The target is a helix-turn-helix protein from Streptomyces.

Target sequence: MGDQVWEDGDMRAEKPRSYVIEGQWPYAVLDEEAPVAAHYGQEVALRVAEAMKLRGLTQEALARRADLGQVTISRVLQGEVYPDLVTLAKLEQALRADVYPTGLYRVHE

Starting nanobody binder, numbered sequentially: QVQLVESGGGLVQAGGSLRLSCAASGFTSRPFLTYWYRQAPGKEREWVAAITSSLGLTEYADSVKGRFTISRDNAKNTVYLQMNSLKPEDTAVYYCYVEALKSYWGQGTQVTVSA

All structures and binding outcomes here are computed, not measured.

Problem: What is the predicted net effect of F32L/L33F on binding? In the binder's CDR1, Phe32 packs against target Tyr27, Ala49, Glu50 and Lys53, and Leu33 against Lys53 and Leu54.

Solution: A net loss, so the starting design stays. Leu32 keeps only target Tyr27, while Phe33 meets Glu50 and Lys53 but misses Leu54. The ring may fit poorly here, and new CDR2 hydrogen bonds to Glu50 do not compensate.

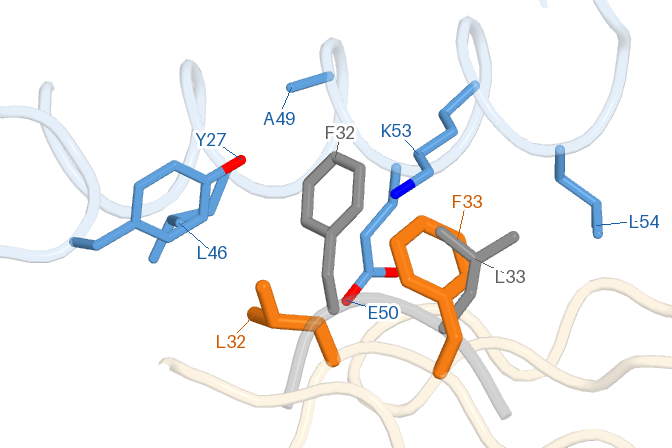
F32L/L33F near target Tyr27, Glu50, Lys53 and Leu54, with old side chains gray, new ones orange and target residues blue. In every panel, a dashed line is a polar contact in that particular model; the text goes by what most predictions agree on, which may be fewer bonds.

Problem: Is P31T/F32G/A100G likely to harm binding? Binder Pro31 grazes target Glu50, Phe32 lies against Tyr27, Ala49, Glu50 and Lys53, and Ala100 in CDR3 has no stable contact.

Solution: No, it is predicted to help, and this variant becomes the running best. The new residues only brush the target, but binder Ser53 gains a hydrogen bond to Glu50 and Leu101 reaches Gln24. Less bulk and more flexibility may let the loops settle better, though no single edit can be credited.

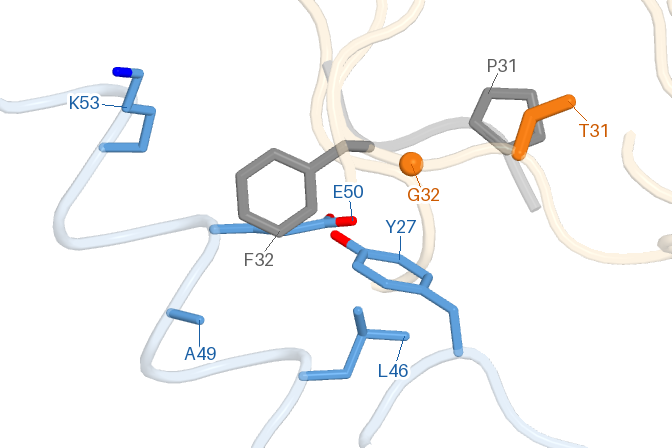
F32G and P31T near target Tyr27, Glu50 and Lys53.

Problem: Does T52K/G100K cost any predicted binding? Binder Thr52 in CDR2 rests on target Glu50 and Leu54, and Gly100 skims Tyr27.

Solution: Yes, a great deal is lost, and no reliable pose emerges. Although lysine could pair with target Glu50, a long charged chain probably fits badly in threonine's space.

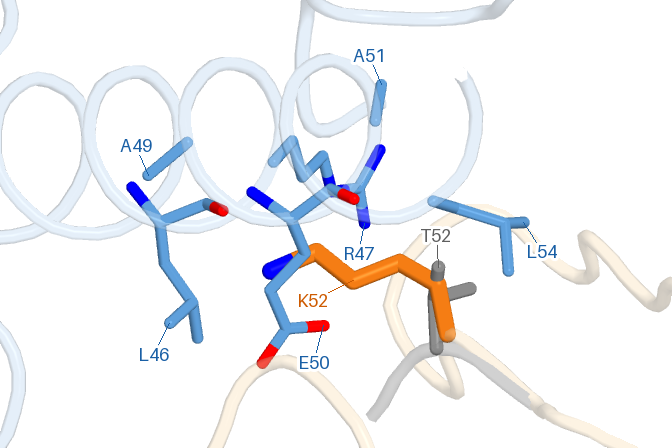
T52K laid onto the earlier pose, near target Glu50 and Leu54.

Problem: What net effect is expected from T52S/L57R? In CDR2, Thr52 touches target Glu50 and Leu54, and Leu57 touches Ala51.

Solution: A large predicted loss, with no dependable placement of the binder. Serine lacks threonine's methyl group, and arginine may bring an unwelcome charge near target Arg55.

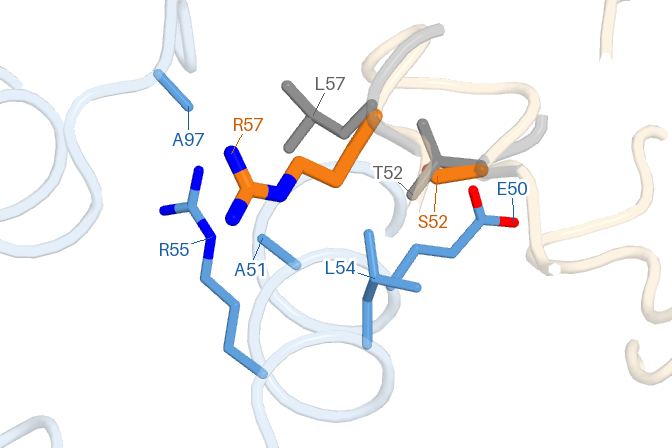
L57R/T52S laid onto the earlier pose, near target Glu50, Ala51, Leu54 and Arg55.

Problem: Is S53A/L57P likely to be harmful? Binder Ser53 hydrogen-bonds to target Glu50 through backbone and side chain, and Leu57 sits against Ala51.

Solution: Yes, likely very harmful to binding. Ala53 hardly reaches target Glu50, and Pro57 only grazes Leu54 and Arg55. Binder Ser54 and Leu55 lose Glu43 and Asp98 respectively, suggesting that the missing hydroxyl or the rigid proline unsettles CDR2.

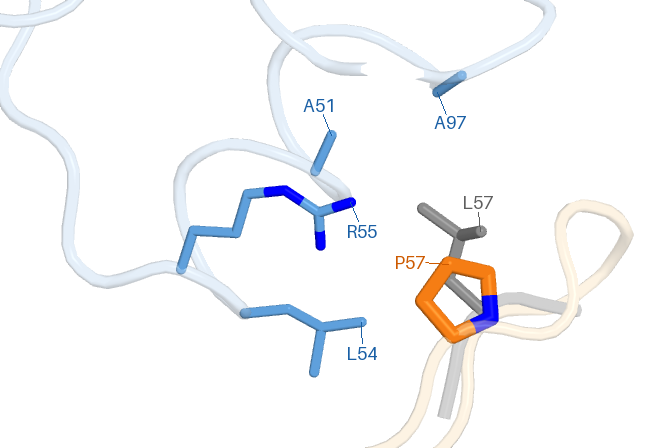
L57P near target Ala51, Leu54 and Arg55.

Problem: Does L57P/E99R cost anything in modelled binding? Binder Leu57 contacts target Ala51, and Glu99 in CDR3 forms a salt bridge with Lys53.

Solution: Yes, the predicted cost is heavy, and the pose becomes uncertain. Arginine would repel target Lys53, but proline at 57 has already accompanied a large loss without it.

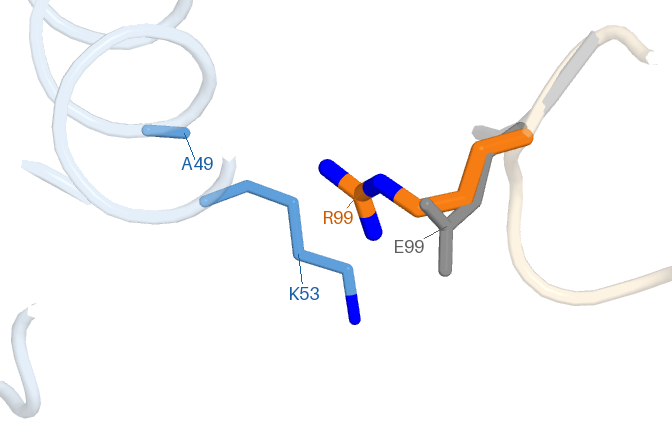
E99R laid onto the earlier pose, near target Lys53.

Problem: What is the predicted net effect of L33M/Y35F/G100R? Binder Leu33 packs against target Glu50, Lys53 and Leu54, with a backbone hydrogen bond to Glu50. Nearby Tyr35 brushes Lys53, and Gly100 brushes Tyr27.

Solution: A large net loss. Met33 keeps only target Lys53 and Leu54, Phe35 loses touch, and Arg100 lies against Tyr27. Despite new contacts from binder Thr31 and Gly32, Ser53 loses both bonds to Glu50, a plausible cause.

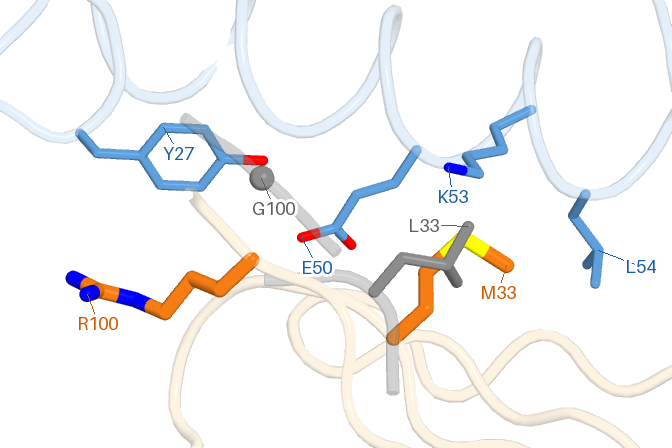
L33M and G100R near target Tyr27, Glu50, Lys53 and Leu54.

Problem: Is G32A/L33K/S53K likely to hurt binding? Binder Gly32 skims target Tyr27 and Glu50, Leu33 covers Glu50, Lys53 and Leu54, and Ser53 hydrogen-bonds to Glu50.

Solution: Yes, severely so in the prediction, which gives no trustworthy pose. Lysines may be too long for these sites, and one would put positive charge beside target Lys53.

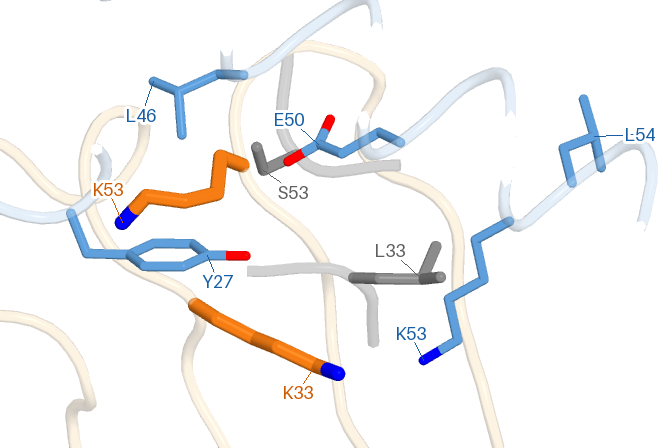
S53K and L33K near target Glu50, Lys53 and Leu54.

Problem: Does L33I/E99D/G100A cost any predicted binding? Binder Leu33 spans target Glu50, Lys53 and Leu54, Glu99 pairs with Lys53, and Gly100 grazes Tyr27.

Solution: Yes, binding is expected to weaken. Asp99 keeps the salt bridge and Ile33 still meets target Lys53 and Leu54, but Ala100 makes no lasting contact. Binder Ser53 loses its side-chain bond to Glu50 and Leu101 leaves Gln24, so small changes may be shifting both loops.

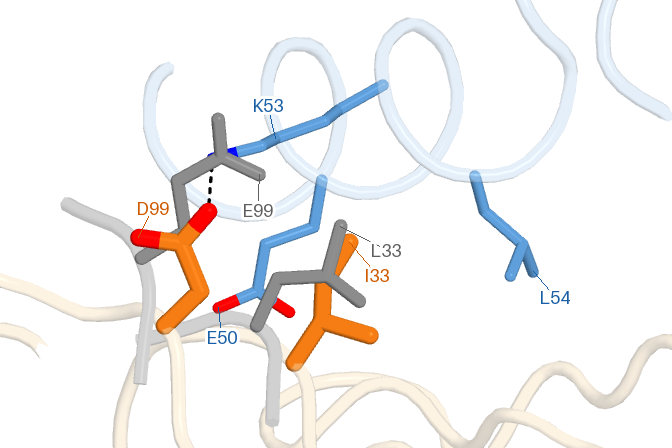
L33I and E99D near target Glu50, Lys53 and Leu54.

Problem: What net effect is expected from R30L/S54E/L55H? Binder Arg30 in CDR1 forms a salt bridge with target Glu43 and touches Leu46. In CDR2, Ser54 hydrogen-bonds to Glu43, and Leu55 packs against Arg47 and Asp98.

Solution: A predicted net loss. Leu30 loses contact, His55 keeps only target Arg47, and Glu54 sits close to Glu43. Trading attraction for repulsion at that acid is the likely reason.

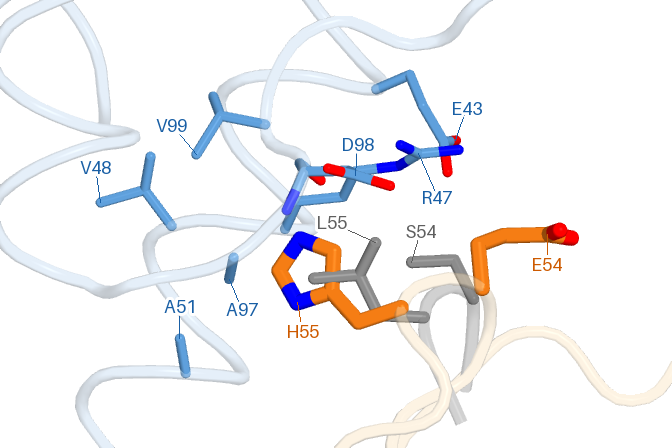
L55H and S54E near target Glu43, Arg47 and Asp98.

Problem: Is L33H/S54Y likely to harm binding? Binder Leu33 lies on target Glu50, Lys53 and Leu54, and Ser54 bonds to Glu43.

Solution: Yes, likely very harmful, and the model cannot place the binder with confidence. Either ring may be too bulky against the target helix.

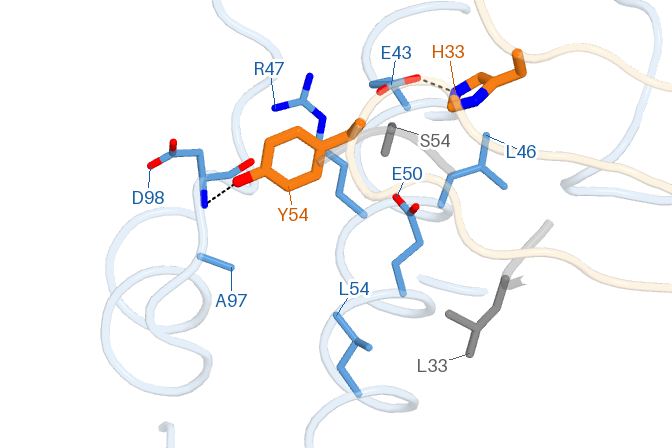
S54Y/L33H near target Glu43, Arg47, Glu50 and Leu54.

Problem: Does Y35V/S54E/E59D cost anything in modelled binding? Binder Tyr35 grazes target Lys53, Ser54 bonds to Glu43, and Glu59 in CDR2 rests on Leu54.

Solution: Yes, predicted binding drops. Val35 is out of contact, while Asp59 still reaches target Leu54. Binder Glu54 again approaches Glu43, so like-charge repulsion is a recurring suspect.

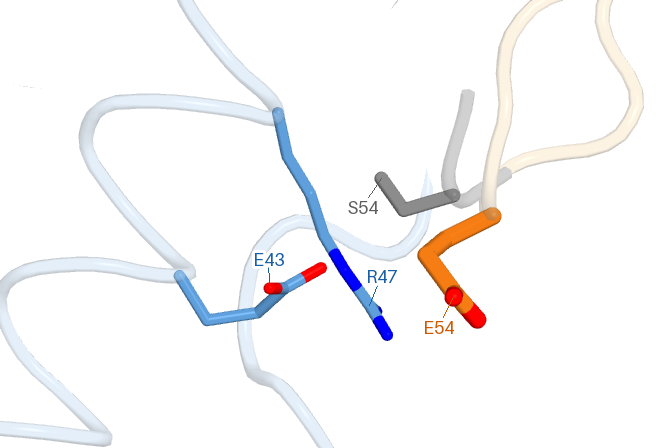
S54E near target Glu43 and Arg47.

Problem: What is the predicted net effect of Y35E/L55Q/G100L? Binder Tyr35 brushes target Lys53, Leu55 contacts Arg47 and Asp98, and Gly100 skims Tyr27.

Solution: A net loss. Glu35 finds no partner, Gln55 keeps target Arg47 and hydrogen-bonds to the Asp98 backbone, and Leu100 meets Tyr27. Binder Leu33 stops packing against Glu50, while Ser54 switches its bond from Glu43 to Glu50. These mixed changes do not clearly explain the loss.

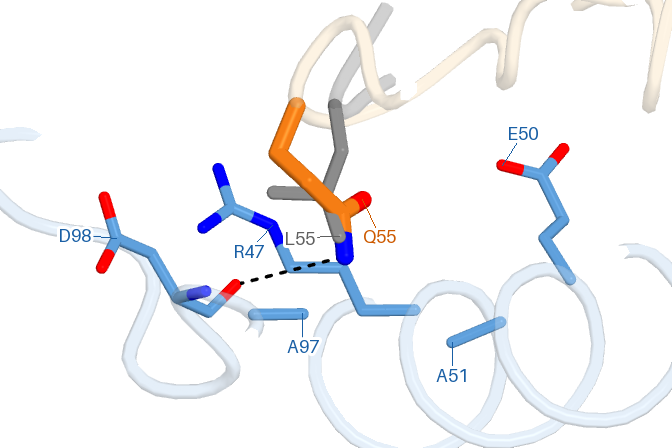
L55Q near target Arg47 and Asp98.

Problem: Is Y35K/S54G/L101F likely to be harmful? Binder Tyr35 lightly touches target Lys53, Ser54 bonds to Glu43, and Leu101 in CDR3 packs against Gln24.

Solution: No, likely neutral for binding, and the running best stays. Lys35 has no stable contact, Gly54 skims target Glu43, Arg47 and Glu50, and Phe101 covers both Gln24 and Tyr27. That extra packing may offset the lost bond to Glu43 and binder Glu99's lost salt bridge.

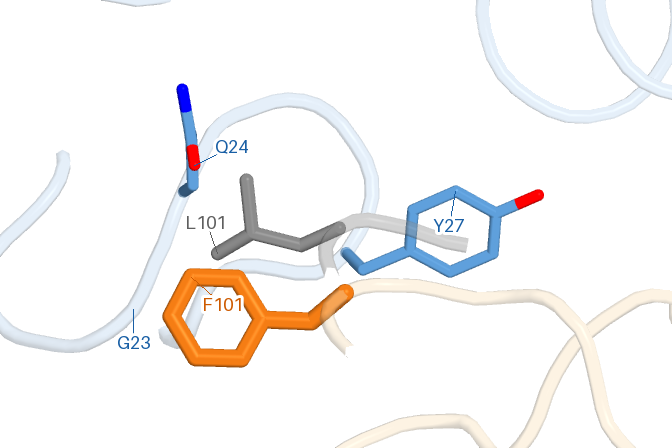
L101F near target Gln24 and Tyr27.

Problem: Does L57F/E99Q cost any predicted binding? Binder Leu57 touches target Ala51, and Glu99 pairs with Lys53.

Solution: Yes, a great deal, leaving no credible pose. Glutamine cannot form the salt bridge, but the previous variant lost that bridge without a net penalty, so the ring at 57 may share the blame.

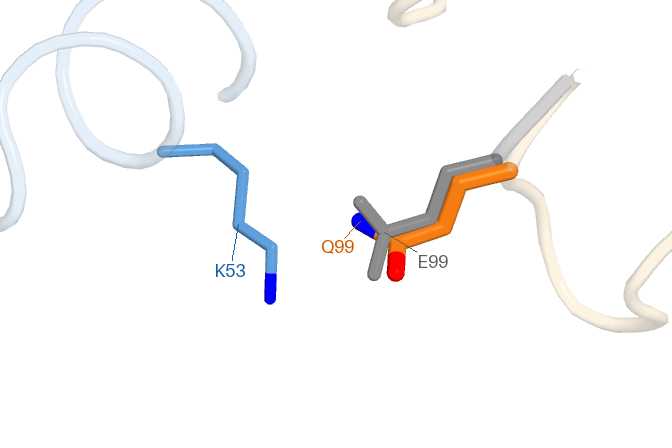
E99Q laid onto the earlier pose, near target Lys53.

Problem: What net effect is expected from F27Y/R30Y/L57F? Binder Phe27 in CDR1 has no stable contact, Arg30 engages target Glu43 and Leu46, and Leu57 meets Ala51.

Solution: A large predicted loss. Neither new tyrosine holds on to the target, while Phe57 spreads over Ala51, Arg55 and Ala97. Losing Arg30's salt bridge probably hurts, and the broader contact at 57 need not mean a better fit.

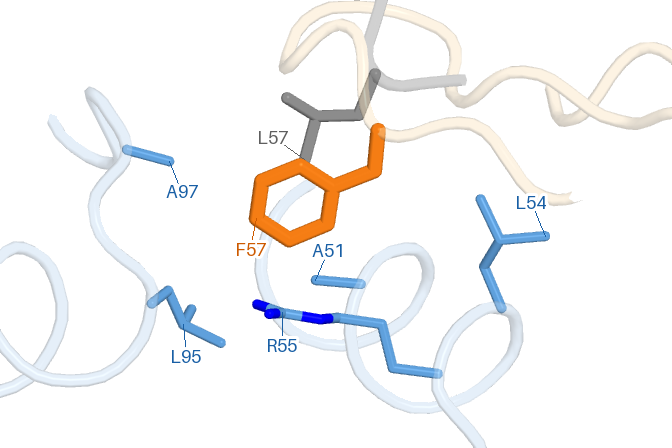
L57F near target Ala51, Arg55 and Ala97.

Problem: Is L33Q/L55Y likely to hurt binding? Binder Leu33 covers target Glu50, Lys53 and Leu54, and Leu55 contacts Arg47 and Asp98.

Solution: Yes, the predicted harm is large. Gln33 keeps only its packing against target Glu50, and Tyr55 hydrogen-bonds to Asp98 but leaves Arg47. A polar bond seems a poor exchange for the leucines' nonpolar packing along the helix.

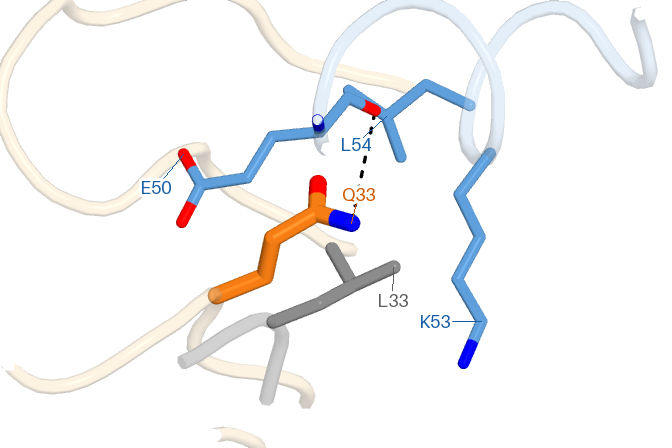
L33Q near target Glu50, Lys53 and Leu54.

Problem: Does L33I/S54T cost anything in modelled binding? Binder Leu33 packs against target Glu50, Lys53 and Leu54, with a backbone bond to Glu50, and Ser54 bonds to Glu43.

Solution: No, it gains predicted binding and becomes the running best. Ile33 keeps its packing on target Glu50 and Lys53. Thr54 gives up Glu43, packs against Leu46, Arg47 and Glu50, and bonds to Glu50 through backbone and side chain. Binder Leu101 also reaches Tyr27. Threonine's methyl and hydroxyl plausibly suit this partly nonpolar site, though the two edits are not separated.

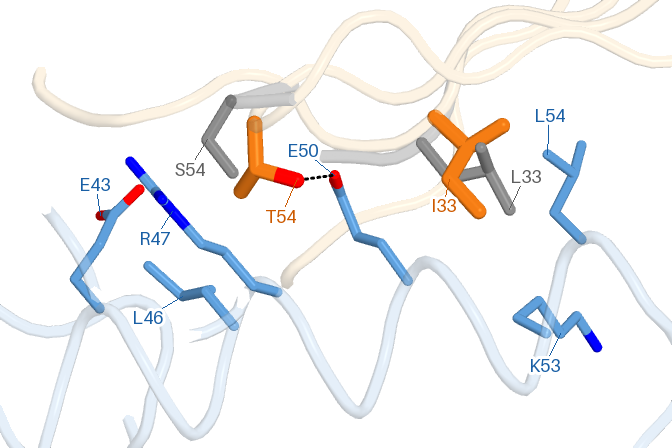
S54T/L33I near target Leu46, Arg47, Glu50 and Lys53.

Problem: What is the predicted net effect of T31G/T54S/G100A? Binder Thr31 has no stable contact, Thr54 nestles against target Leu46, Arg47 and Glu50 while bonding to Glu50, and Gly100 grazes Tyr27.

Solution: A large net loss. Gly31 bonds to target Glu50 through its backbone, Ser54 bonds to Glu43 and Glu50, and Ala100 loses touch. Ser54 keeps Arg47, but its packing on Leu46 and Glu50 is gone, as is Ile33's on Glu50. Close packing may matter more than extra hydrogen bonds here.

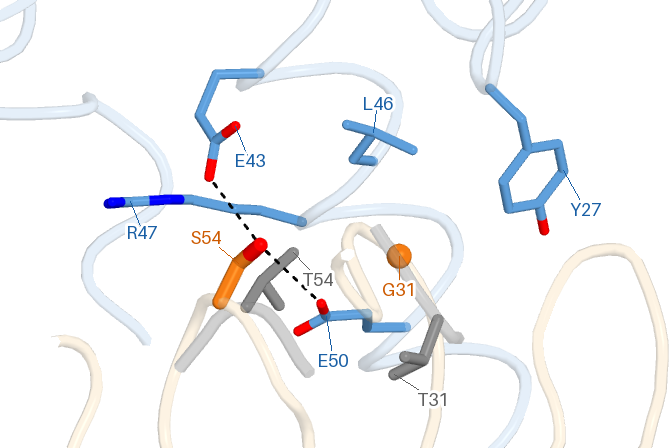
T54S and T31G near target Glu43, Leu46, Arg47 and Glu50.

The best design overall carries P31T/F32G/L33I/S54T/A100G. It has a confidently modelled interface and is predicted to bind far better than the start.

Final sequence: QVQLVESGGGLVQAGGSLRLSCAASGFTSRTGITYWYRQAPGKEREWVAAITSTLGLTEYADSVKGRFTISRDNAKNTVYLQMNSLKPEDTAVYYCYVEGLKSYWGQGTQVTVSA

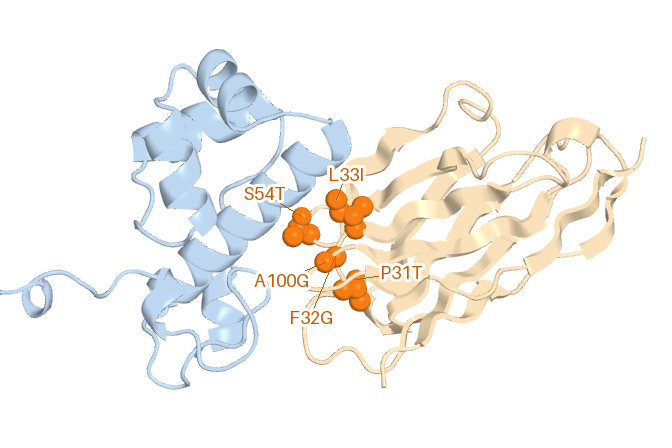
The final complex, with the target pale blue, the binder pale orange and side chains that differ from the start as orange spheres.

The predictions favor a binder that fits closely along the target helix from Glu43 to Arg55, centred on Glu50. Small hydroxyl residues in CDR2 suit that centre: Thr52 packs against it, and Ser53 and Thr54 hydrogen-bond to it. Around them, the favored side chains are branched and nonpolar, with binder Ile33 on target Glu50 and Lys53, Leu55 on Arg47 and Asp98, and Leu57 on Ala51. Leucine, or possibly phenylalanine, at 101 covers the target's loop residues Gln24 and Tyr27. Binder Arg30 and Glu99 complement the charges of target Glu43 and Lys53, and glycine is favored at binder positions 32 and 100.

The predictions disfavor an acid at binder position 54, rings or polar side chains at 33, lysine at 52 or 53, and removal of Arg30. Every variant that replaces Leu57 or enlarges Gly100 also fares worse. Because edits always come in groups, these preferences are inferences about individual positions.